# Substitutions in a minibinder against 5-formyltetrahydrofolate cyclo-ligase

The target was 5-formyltetrahydrofolate cyclo-ligase from Eubacteriales.

Target sequence: MKDKRELRKEALNIRKGLSEEEIIEKSKLITEKLISLDGFYNSKCVMAYMDFKNEVMTRFLIEHCLNLGKIVALPLIDCVDGVKKIFPYELTNQEGCLKPGTYGILEPVKEFSRKIDPKDIDLVVVPGVAFDVKGGRIGYGAGYYDIFLREVRKDCLKIGIAFDIQVFPSIPKEEHDILMDAVVTENEIYF

Starting binder sequence: MTEEEKYKNEKIFLLFFVRFAIGMVPDKEKVKELTEVFEKVLEPNVNLKKLYNEFQKIMREVEL

The two are predicted to dock like this:
């Protein structure tokens, strides 16, 4: 079995091979499968992520959630006691103070976005570099979601989304790794 | 959705994109470049497509 570092490198290289058109089409298919879940239908507060590079695009999912009147949380990374952590903030259209000030870069977003208690989140859409068919996940190595997912409710759904080429039969796991409740790809939903 | 509402939504999305990237990127020089983009996005009536392109250019050079 390859170690996490080798699998991370392999999965990132494979993902680089997808064209922009493929990423868009596959991301729409992934969104369609995710929104078909009863767990999604029943969720009032959904935490998504902001895609960058060749990740599954979340724009379609976020727009769908907003159209349904669901609360959408997005991650902001901040440093607390020397440790970078994810804090969920509500995506809102409400007007806030958007003027730059003498504050640091964090203050403008915090001033017009509401912080969400992780215990209020019903479903987290979790990014990753690689997944397996049993819900294992390898992230980018910084542990942001590993820490964050321990703060949500036990019954909060943890849904990994990925292109099917990022899903392996098995990945290395540690005793305390948090498993996804499902992994959704353009081809399959792995429970 | 009005054009004004669409512009606000795109601005908020871009702020979240850049802010999230600032938190992930370990290279201090890249963080400085991303911070400058973030501050530009906060200005009123900015060209969001141009700033998104600047953001993408910076991220192409980033190693995670």
């Amino acid at each position: 079995m390859k170690d996490k570092r080798e699998l991370r490198k392999e999965a990132l290289n494979i993902r680089k091979g997808l064209s922009e058109e493929e990423i868009i089409e596959k991301s729409k298919l992934i969104t369609e499968k995710l929104i078909s879940l009863d767990g999604f239908y029943n969720s009032k507060c959904v935490m998504a992520y902001m895609d960058f590079k060749n990740e599954v695009m979340t724009r379609f999912l976020i727009e769908h959630c907003l159209n349904l009147g669901k609360i959408v949380a997005l991650p902001l990374i901040d440093c607390v006691d020397g440790v970078k952590k994810i804090f969920p903030y509500e995506l809102t259209n409400q007007e806030g103070c958007l003027k730059p000030g003498t504050y640091g870069i964090l203050e403008p977003v915090k001033e017009f976005s509401r912080k969400i208690d992780p215990k209020d989140i019903d479903l987290v859409v979790v990014p990753g570099v690689a997944f397996d068919v049993k819900g294992g996940r390898i992230g980018y190595g910084a542990g942001y979601y590993d820490i964050f997912l321990r703060e949500v409710r036990k019954d909060c759904l943890k849904i990994g989304i990925a292109f099917d080429i990022q899903v392996f039969p098995s990945i290395p796991k540690e005793e305390h790794d948090i498993l996804m409740d499902a992994v959704v790809t353009e081809n399959e939903i792995y429970f | 959705m009005t054009e004004e509402e669409k512009y606000k939504n795109e601005k908020i999305f871009l702020l979240f994109f850049v802010r999230f990237a600032i938190g992930m990127v370990p290279d201090k020089e890249k963080v400085k470049e991303l911070t400058e983009v973030f501050e530009k996005v906060l200005e009123p009536n900015v060209n969001l497509k141009k700033l998104y392109n600047e953001f993408q250019k910076i991220m192409r050079e980033v190693e995670l």

None of these binders was made or assayed; all structures and binding effects are predictions.

## Step 1: Phe20Pro

Phe20Pro, in the binder's first helix, was predicted to weaken binding. Phe20 had rested against the target's Phe52, Pro75 and Ile77, whereas the proline variant could not be placed on the target reliably. Proline lacks both the aromatic ring and the amide hydrogen that supports a helix, and either loss could have mattered. The starting design remained the parent, the best design so far and the basis for the next substitution.

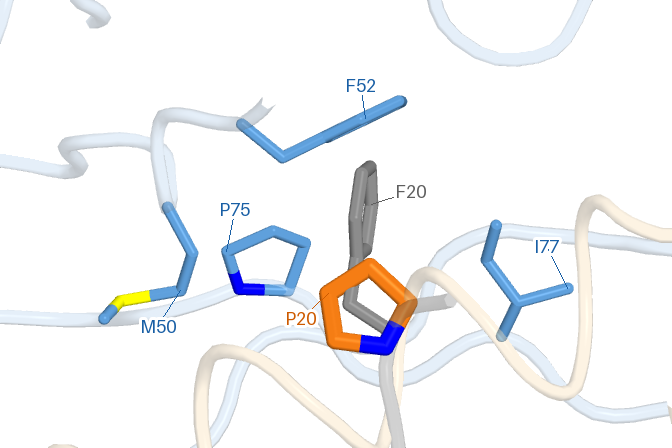
Phe20Pro overlaid on the parent's pose, with the old side chain gray, the new one orange, and target residues Met50, Phe52, Pro75 and Ile77 blue. Only one of the repeated predictions is pictured each time, with dashes for its possible hydrogen bonds; only those that persist from model to model count as bonds in the text.

## Step 2: Phe17Gln and Leu64Phe

Together, Phe17Gln and Leu64Phe were expected to enhance affinity greatly. In helix 1, Gln17 kept the old contact with target Met50 and added a hydrogen bond to the backbone of Asp51, which a phenyl ring cannot offer. At the binder's C-terminus, Phe64 retained leucine's contacts with target Phe52 and Tyr140 and also reached Lys53.

Elsewhere, binder Met24 gained contact with target Tyr144, and binder Met59 formed a backbone hydrogen bond to target Lys53. Neither substitution was tried alone, so the credit could not be divided. Both were carried forward.

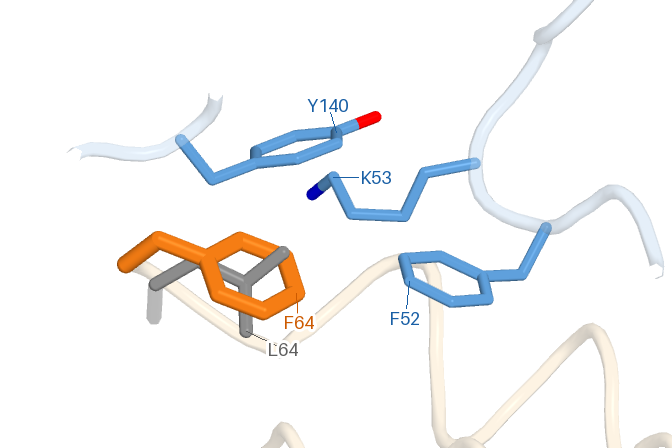
Leu64Phe beside target Phe52, Lys53 and Tyr140.

## Step 3: Met59Tyr

The Met59Tyr variant was expected to be a weaker binder. In helix 3, tyrosine still touched target Phe52, but the backbone hydrogen bond to Lys53 disappeared. Binder Met24 also lost target Phe52 and Tyr140, suggesting that the rigid ring disturbed a cluster that flexible methionine had fitted. The parent kept Met59.

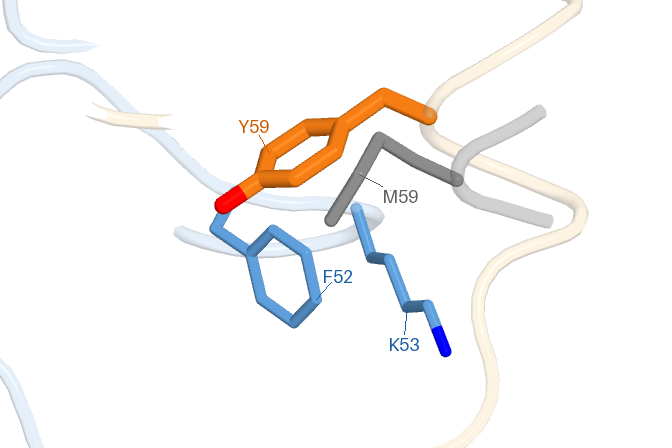
Met59Tyr with target Phe52 and Lys53.

## Step 4: Phe13Leu

Phe13Leu was predicted to strengthen binding. In helix 1, phenylalanine had touched target Met50 and Ile62, while leucine met Met50 and Leu91. Farther along the helix, Phe20 gained contact with target Leu76, and Ile22 with target Leu106. The smaller hydrophobic side chain may have let the helix settle more closely. This variant became the parent.

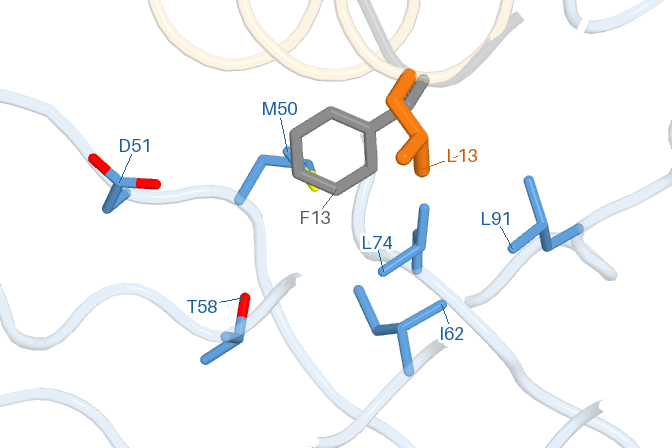
Phe13Leu among target residues including Met50, Ile62 and Leu91.

## Step 5: Met59Tyr

On the Leu13 parent, Met59Tyr was expected to reduce affinity sharply. Methionine had lain against target Phe52 and Lys53, with a backbone hydrogen bond to the latter; tyrosine kept only Phe52. Binder Met24 and Phe64 both lost target Tyr140. In both backgrounds, then, the ring appeared to unsettle its neighbors, and the substitution was dropped.

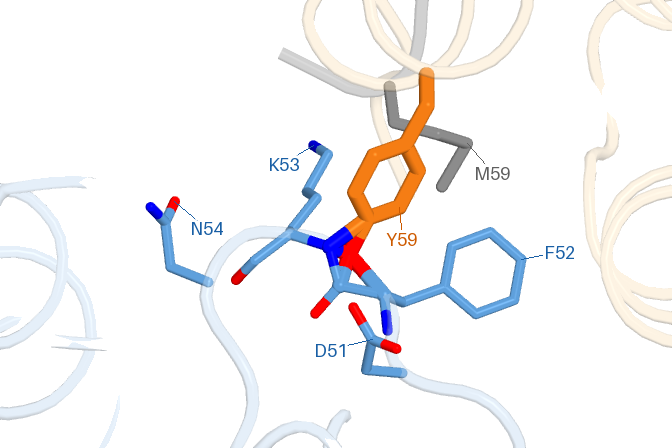
Met59Tyr near target Asp51, Phe52, Lys53 and Asn54.

## Step 6: Lys8Asn

Predicted binding was about the same with Lys8Asn. Near the start of helix 1, Lys8 had formed a salt bridge with target Glu95, while the shorter, neutral asparagine found no lasting partner. The bridge apparently contributed little, as often happens when water competes for charged groups. The parent was retained.

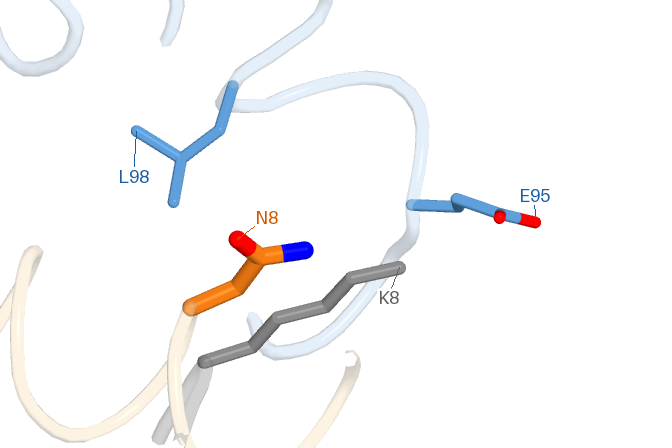
Lys8Asn with target Glu95 and Leu98.

## Step 7: Leu42Ser

Leu42Ser, in helix 2, was expected to leave affinity essentially unchanged. Leucine had touched target Leu98 and Pro108, and serine met Pro100 instead. Binder Phe38 also lost target Val109. These hydrophobic contacts seemed dispensable, but serine offered no advantage, so Leu42 stayed.

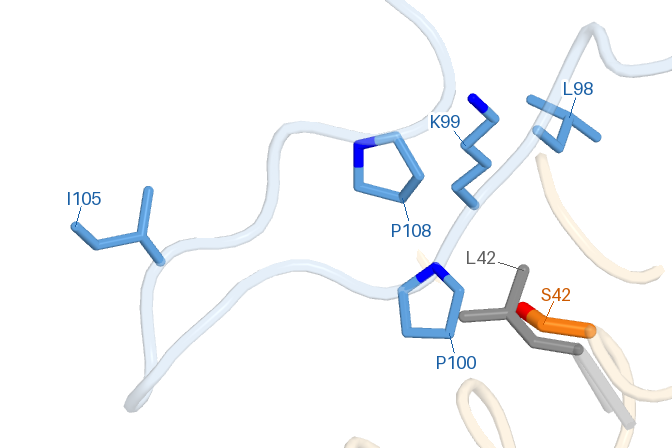
Leu42Ser near target Leu98, Pro100 and Pro108.

## Step 8: Ile12His and Val62Gln

Combining Ile12His with Val62Gln was predicted to weaken binding. In helix 1, histidine exchanged isoleucine's contact with target Asn93 for one with Phe112 and a hydrogen bond to the Thr92 backbone. In the binder's tail, Gln62 preserved valine's backbone hydrogen bond to target Lys53, although the one from binder Met59 was lost. Either substitution could have been responsible, and neither was kept.

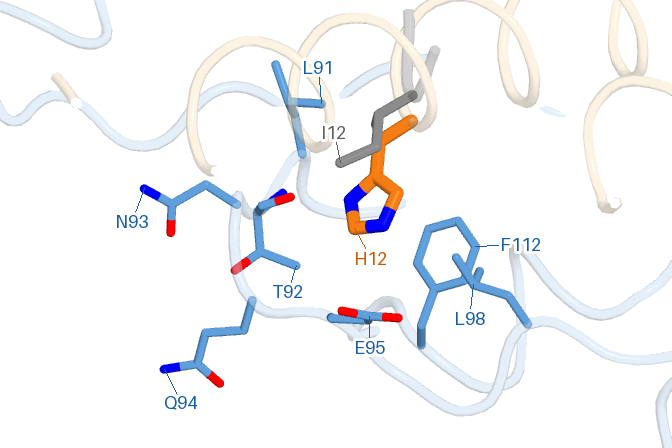
Ile12His among target residues including Thr92, Asn93 and Phe112.

## Step 9: Glu39Pro

The Glu39Pro variant was expected to bind about as well as the parent. Glu39, in helix 2, had leaned on target Ile105, whereas proline made no consistent contact. The contrast with Phe20Pro suggested that the cost of a proline depended on where it fell and what it replaced. The parent was unchanged.

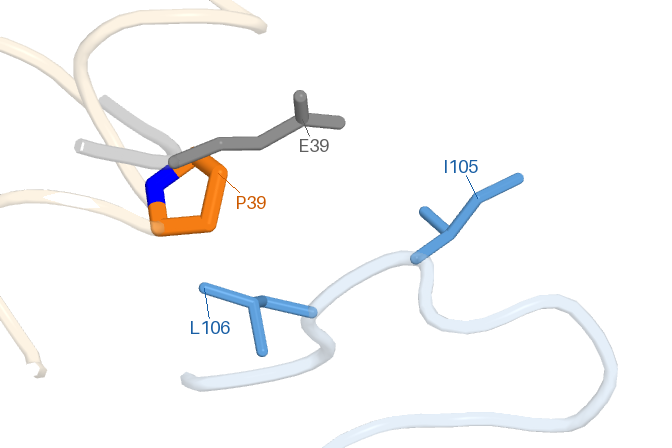
Glu39Pro beside target Ile105 and Leu106.

## Step 10: Phe55Val

Phe55Val was expected to reduce affinity. From helix 3, the phenyl ring had reached target Phe52; valine made no stable contact, and the binder shifted on the target. Salt bridges appeared from binder Glu10 to target Arg59 and from binder Arg19 to target Asp78, but evidently did not compensate. The ring may have helped hold the binder in position, and it was retained.

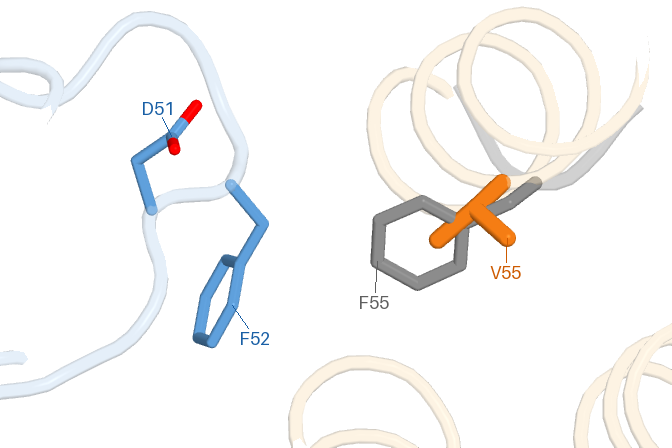
Phe55Val with target Asp51 and Phe52.

## Step 11: Phe16Met

With Phe16Met, the design was expected to be a weaker binder. Phe16 projected from the middle of helix 1 into a hydrophobic patch formed by target Leu74, Leu76, Tyr89, Leu91 and Val109. Methionine reached all of these except Leu76. Its slender, flexible chain probably filled the space less well than a broad ring. Phe16 stayed.

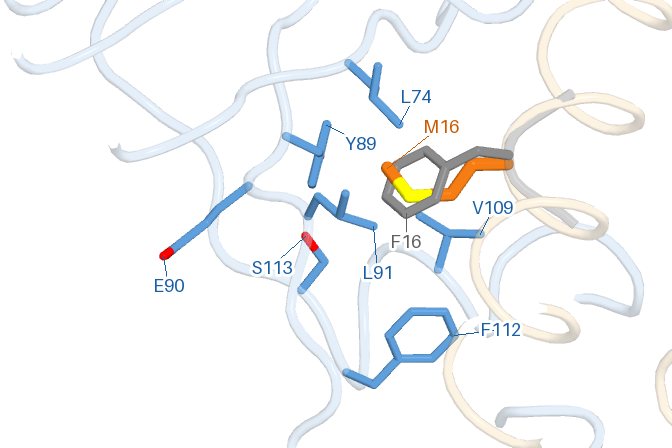
Phe16Met facing target Leu74, Tyr89, Leu91 and Val109.

## Step 12: Gly23Trp

Gly23Trp was predicted to weaken binding substantially. Near the end of helix 1, glycine had made a backbone hydrogen bond to target Lys84. Tryptophan spread across target Ile77, Asp78, Cys79 and Lys84, but that bond was lost, as was the contact between binder Phe16 and target Leu91. Its bulk probably hindered a close backbone approach, so touching more of the target was no benefit. The parent kept glycine.

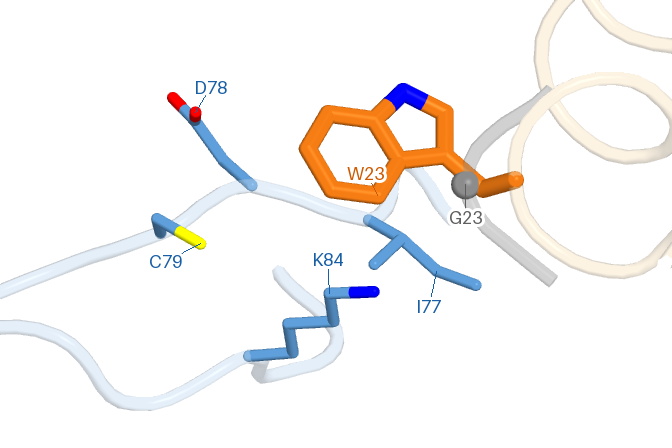
Gly23Trp against target Ile77, Asp78, Cys79 and Lys84.

## Step 13: Phe38Asp

Little change in affinity was predicted for Phe38Asp. In helix 2, aspartate gave up the ring's contacts with target Leu106, Pro108 and Val109, and binder Arg19 lost its hydrogen bond to the backbone of target Ile77. Meanwhile, binder Ile12 and Phe20 gained target Leu91 and Ile86, respectively, and Arg19 no longer lay near the like charge of target Lys110. These changes may have balanced, though the contacts did not clearly explain the result. The substitution was not carried forward.

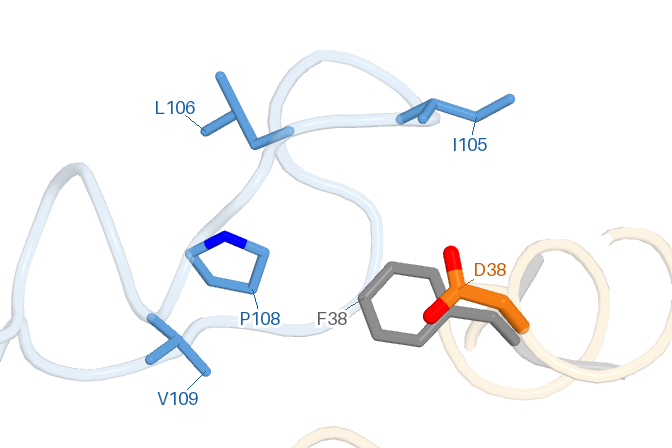
Phe38Asp near target Ile105, Leu106, Pro108 and Val109.

## Step 14: Phe16Val

The Phe16Val variant was expected to be a much weaker binder. Valine kept target Leu74 and picked up Met50, but lost Leu76, Tyr89, Leu91 and Val109. Phenylalanine, methionine and valine thus formed a series in which covering less of the patch went with a larger predicted penalty. Valine's low helix propensity may have added to it. The parent stood.

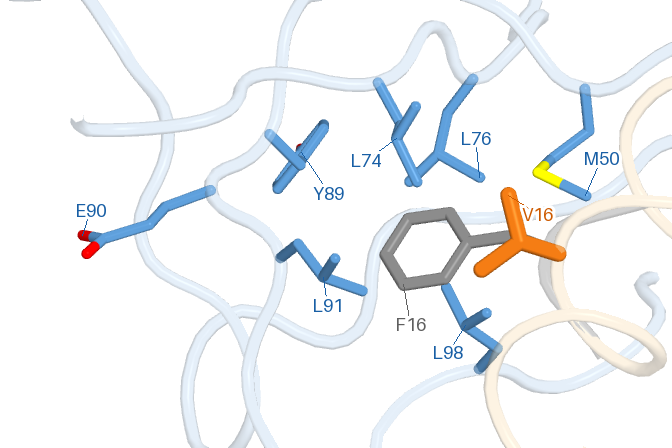
Phe16Val among target Met50, Leu74, Leu76, Tyr89 and Leu91.

## Step 15: Ile12Met and Phe64Ile

The pair Ile12Met and Phe64Ile was expected to reduce affinity. Met12 gave up isoleucine's contact with target Asn93 and only grazed Leu91, Thr92, Val109 and Phe112. At the binder's C-terminus, Ile64 held target Phe52 but lost Lys53 and Tyr140. This was consistent with a preference for a ring at position 64, although the paired change prevented a firm attribution. Neither was adopted.

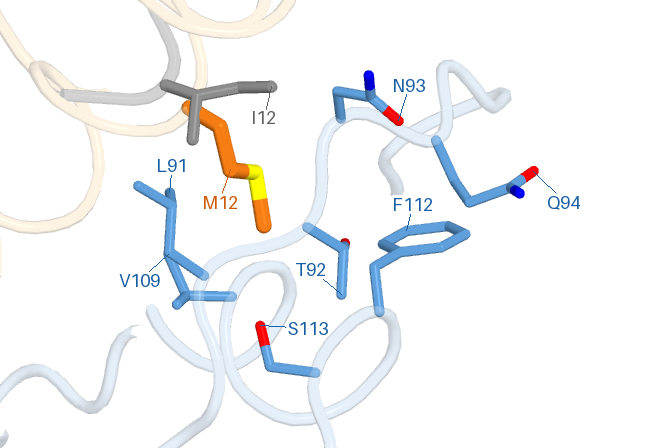
Ile12Met near target Leu91, Thr92, Asn93, Val109 and Phe112.

## Step 16: Asn9Arg

Asn9Arg was predicted to strengthen binding. Early in helix 1, asparagine had only brushed target Asn93. Arginine reached a target helix, forming a salt bridge with Glu63 and lying against Leu66, while binder Ile12 gained target Leu91. A positive charge on a long, partly aliphatic side chain plausibly suited this mix of acidic and hydrophobic surface. The substitution was kept.

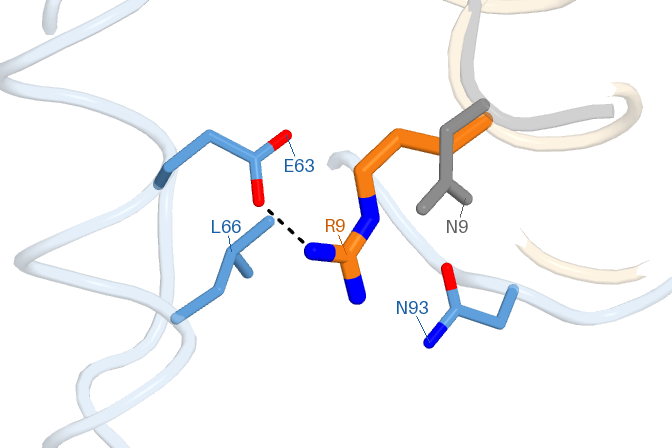
Asn9Arg with target Glu63, Leu66 and Asn93.

## The design with Asn9Arg, Phe13Leu, Phe17Gln and Leu64Phe

The best design overall combined Asn9Arg, Phe13Leu, Phe17Gln and Leu64Phe. It was expected to be a much stronger binder than the starting design, and its interface was modelled with confidence.

Final binder sequence: MTEEEKYKREKILLLFQVRFAIGMVPDKEKVKELTEVFEKVLEPNVNLKKLYNEFQKIMREVEF

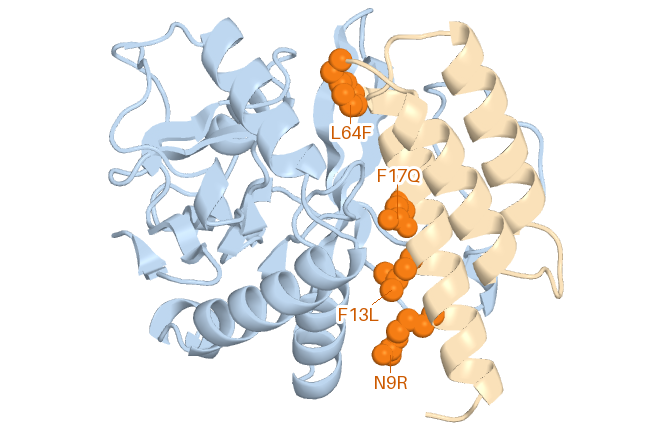
The whole final complex, with the target pale blue, the binder pale orange, and side chains that differ from the start as orange spheres.

## What the predictions favored against this target

The predictions favored an interface carried mainly by the binder's first helix. They preferred aromatic rings at position 16, against target Leu74, Leu76, Tyr89 and Leu91, and at position 20, against target Phe52, Pro75 and Ile77. Leucine suited position 13 better than phenylalanine, and glycine suited position 23, where the backbone met target Lys84. Polar support came from Arg9, paired with target Glu63, and Gln17, bonded to the backbone of target Asp51.

Around target Phe52, the favored designs gathered binder Met24, Phe55, Met59 and Phe64, although the benefit of Phe64 was seen only together with Gln17. Binder positions 8, 38, 39 and 42 tolerated the substitutions tried.

The predictions argued against proline at binder position 20, smaller side chains at 16 or 55, tryptophan at 23 and tyrosine at 59, as well as the paired substitutions at 12 and 62 or at 12 and 64.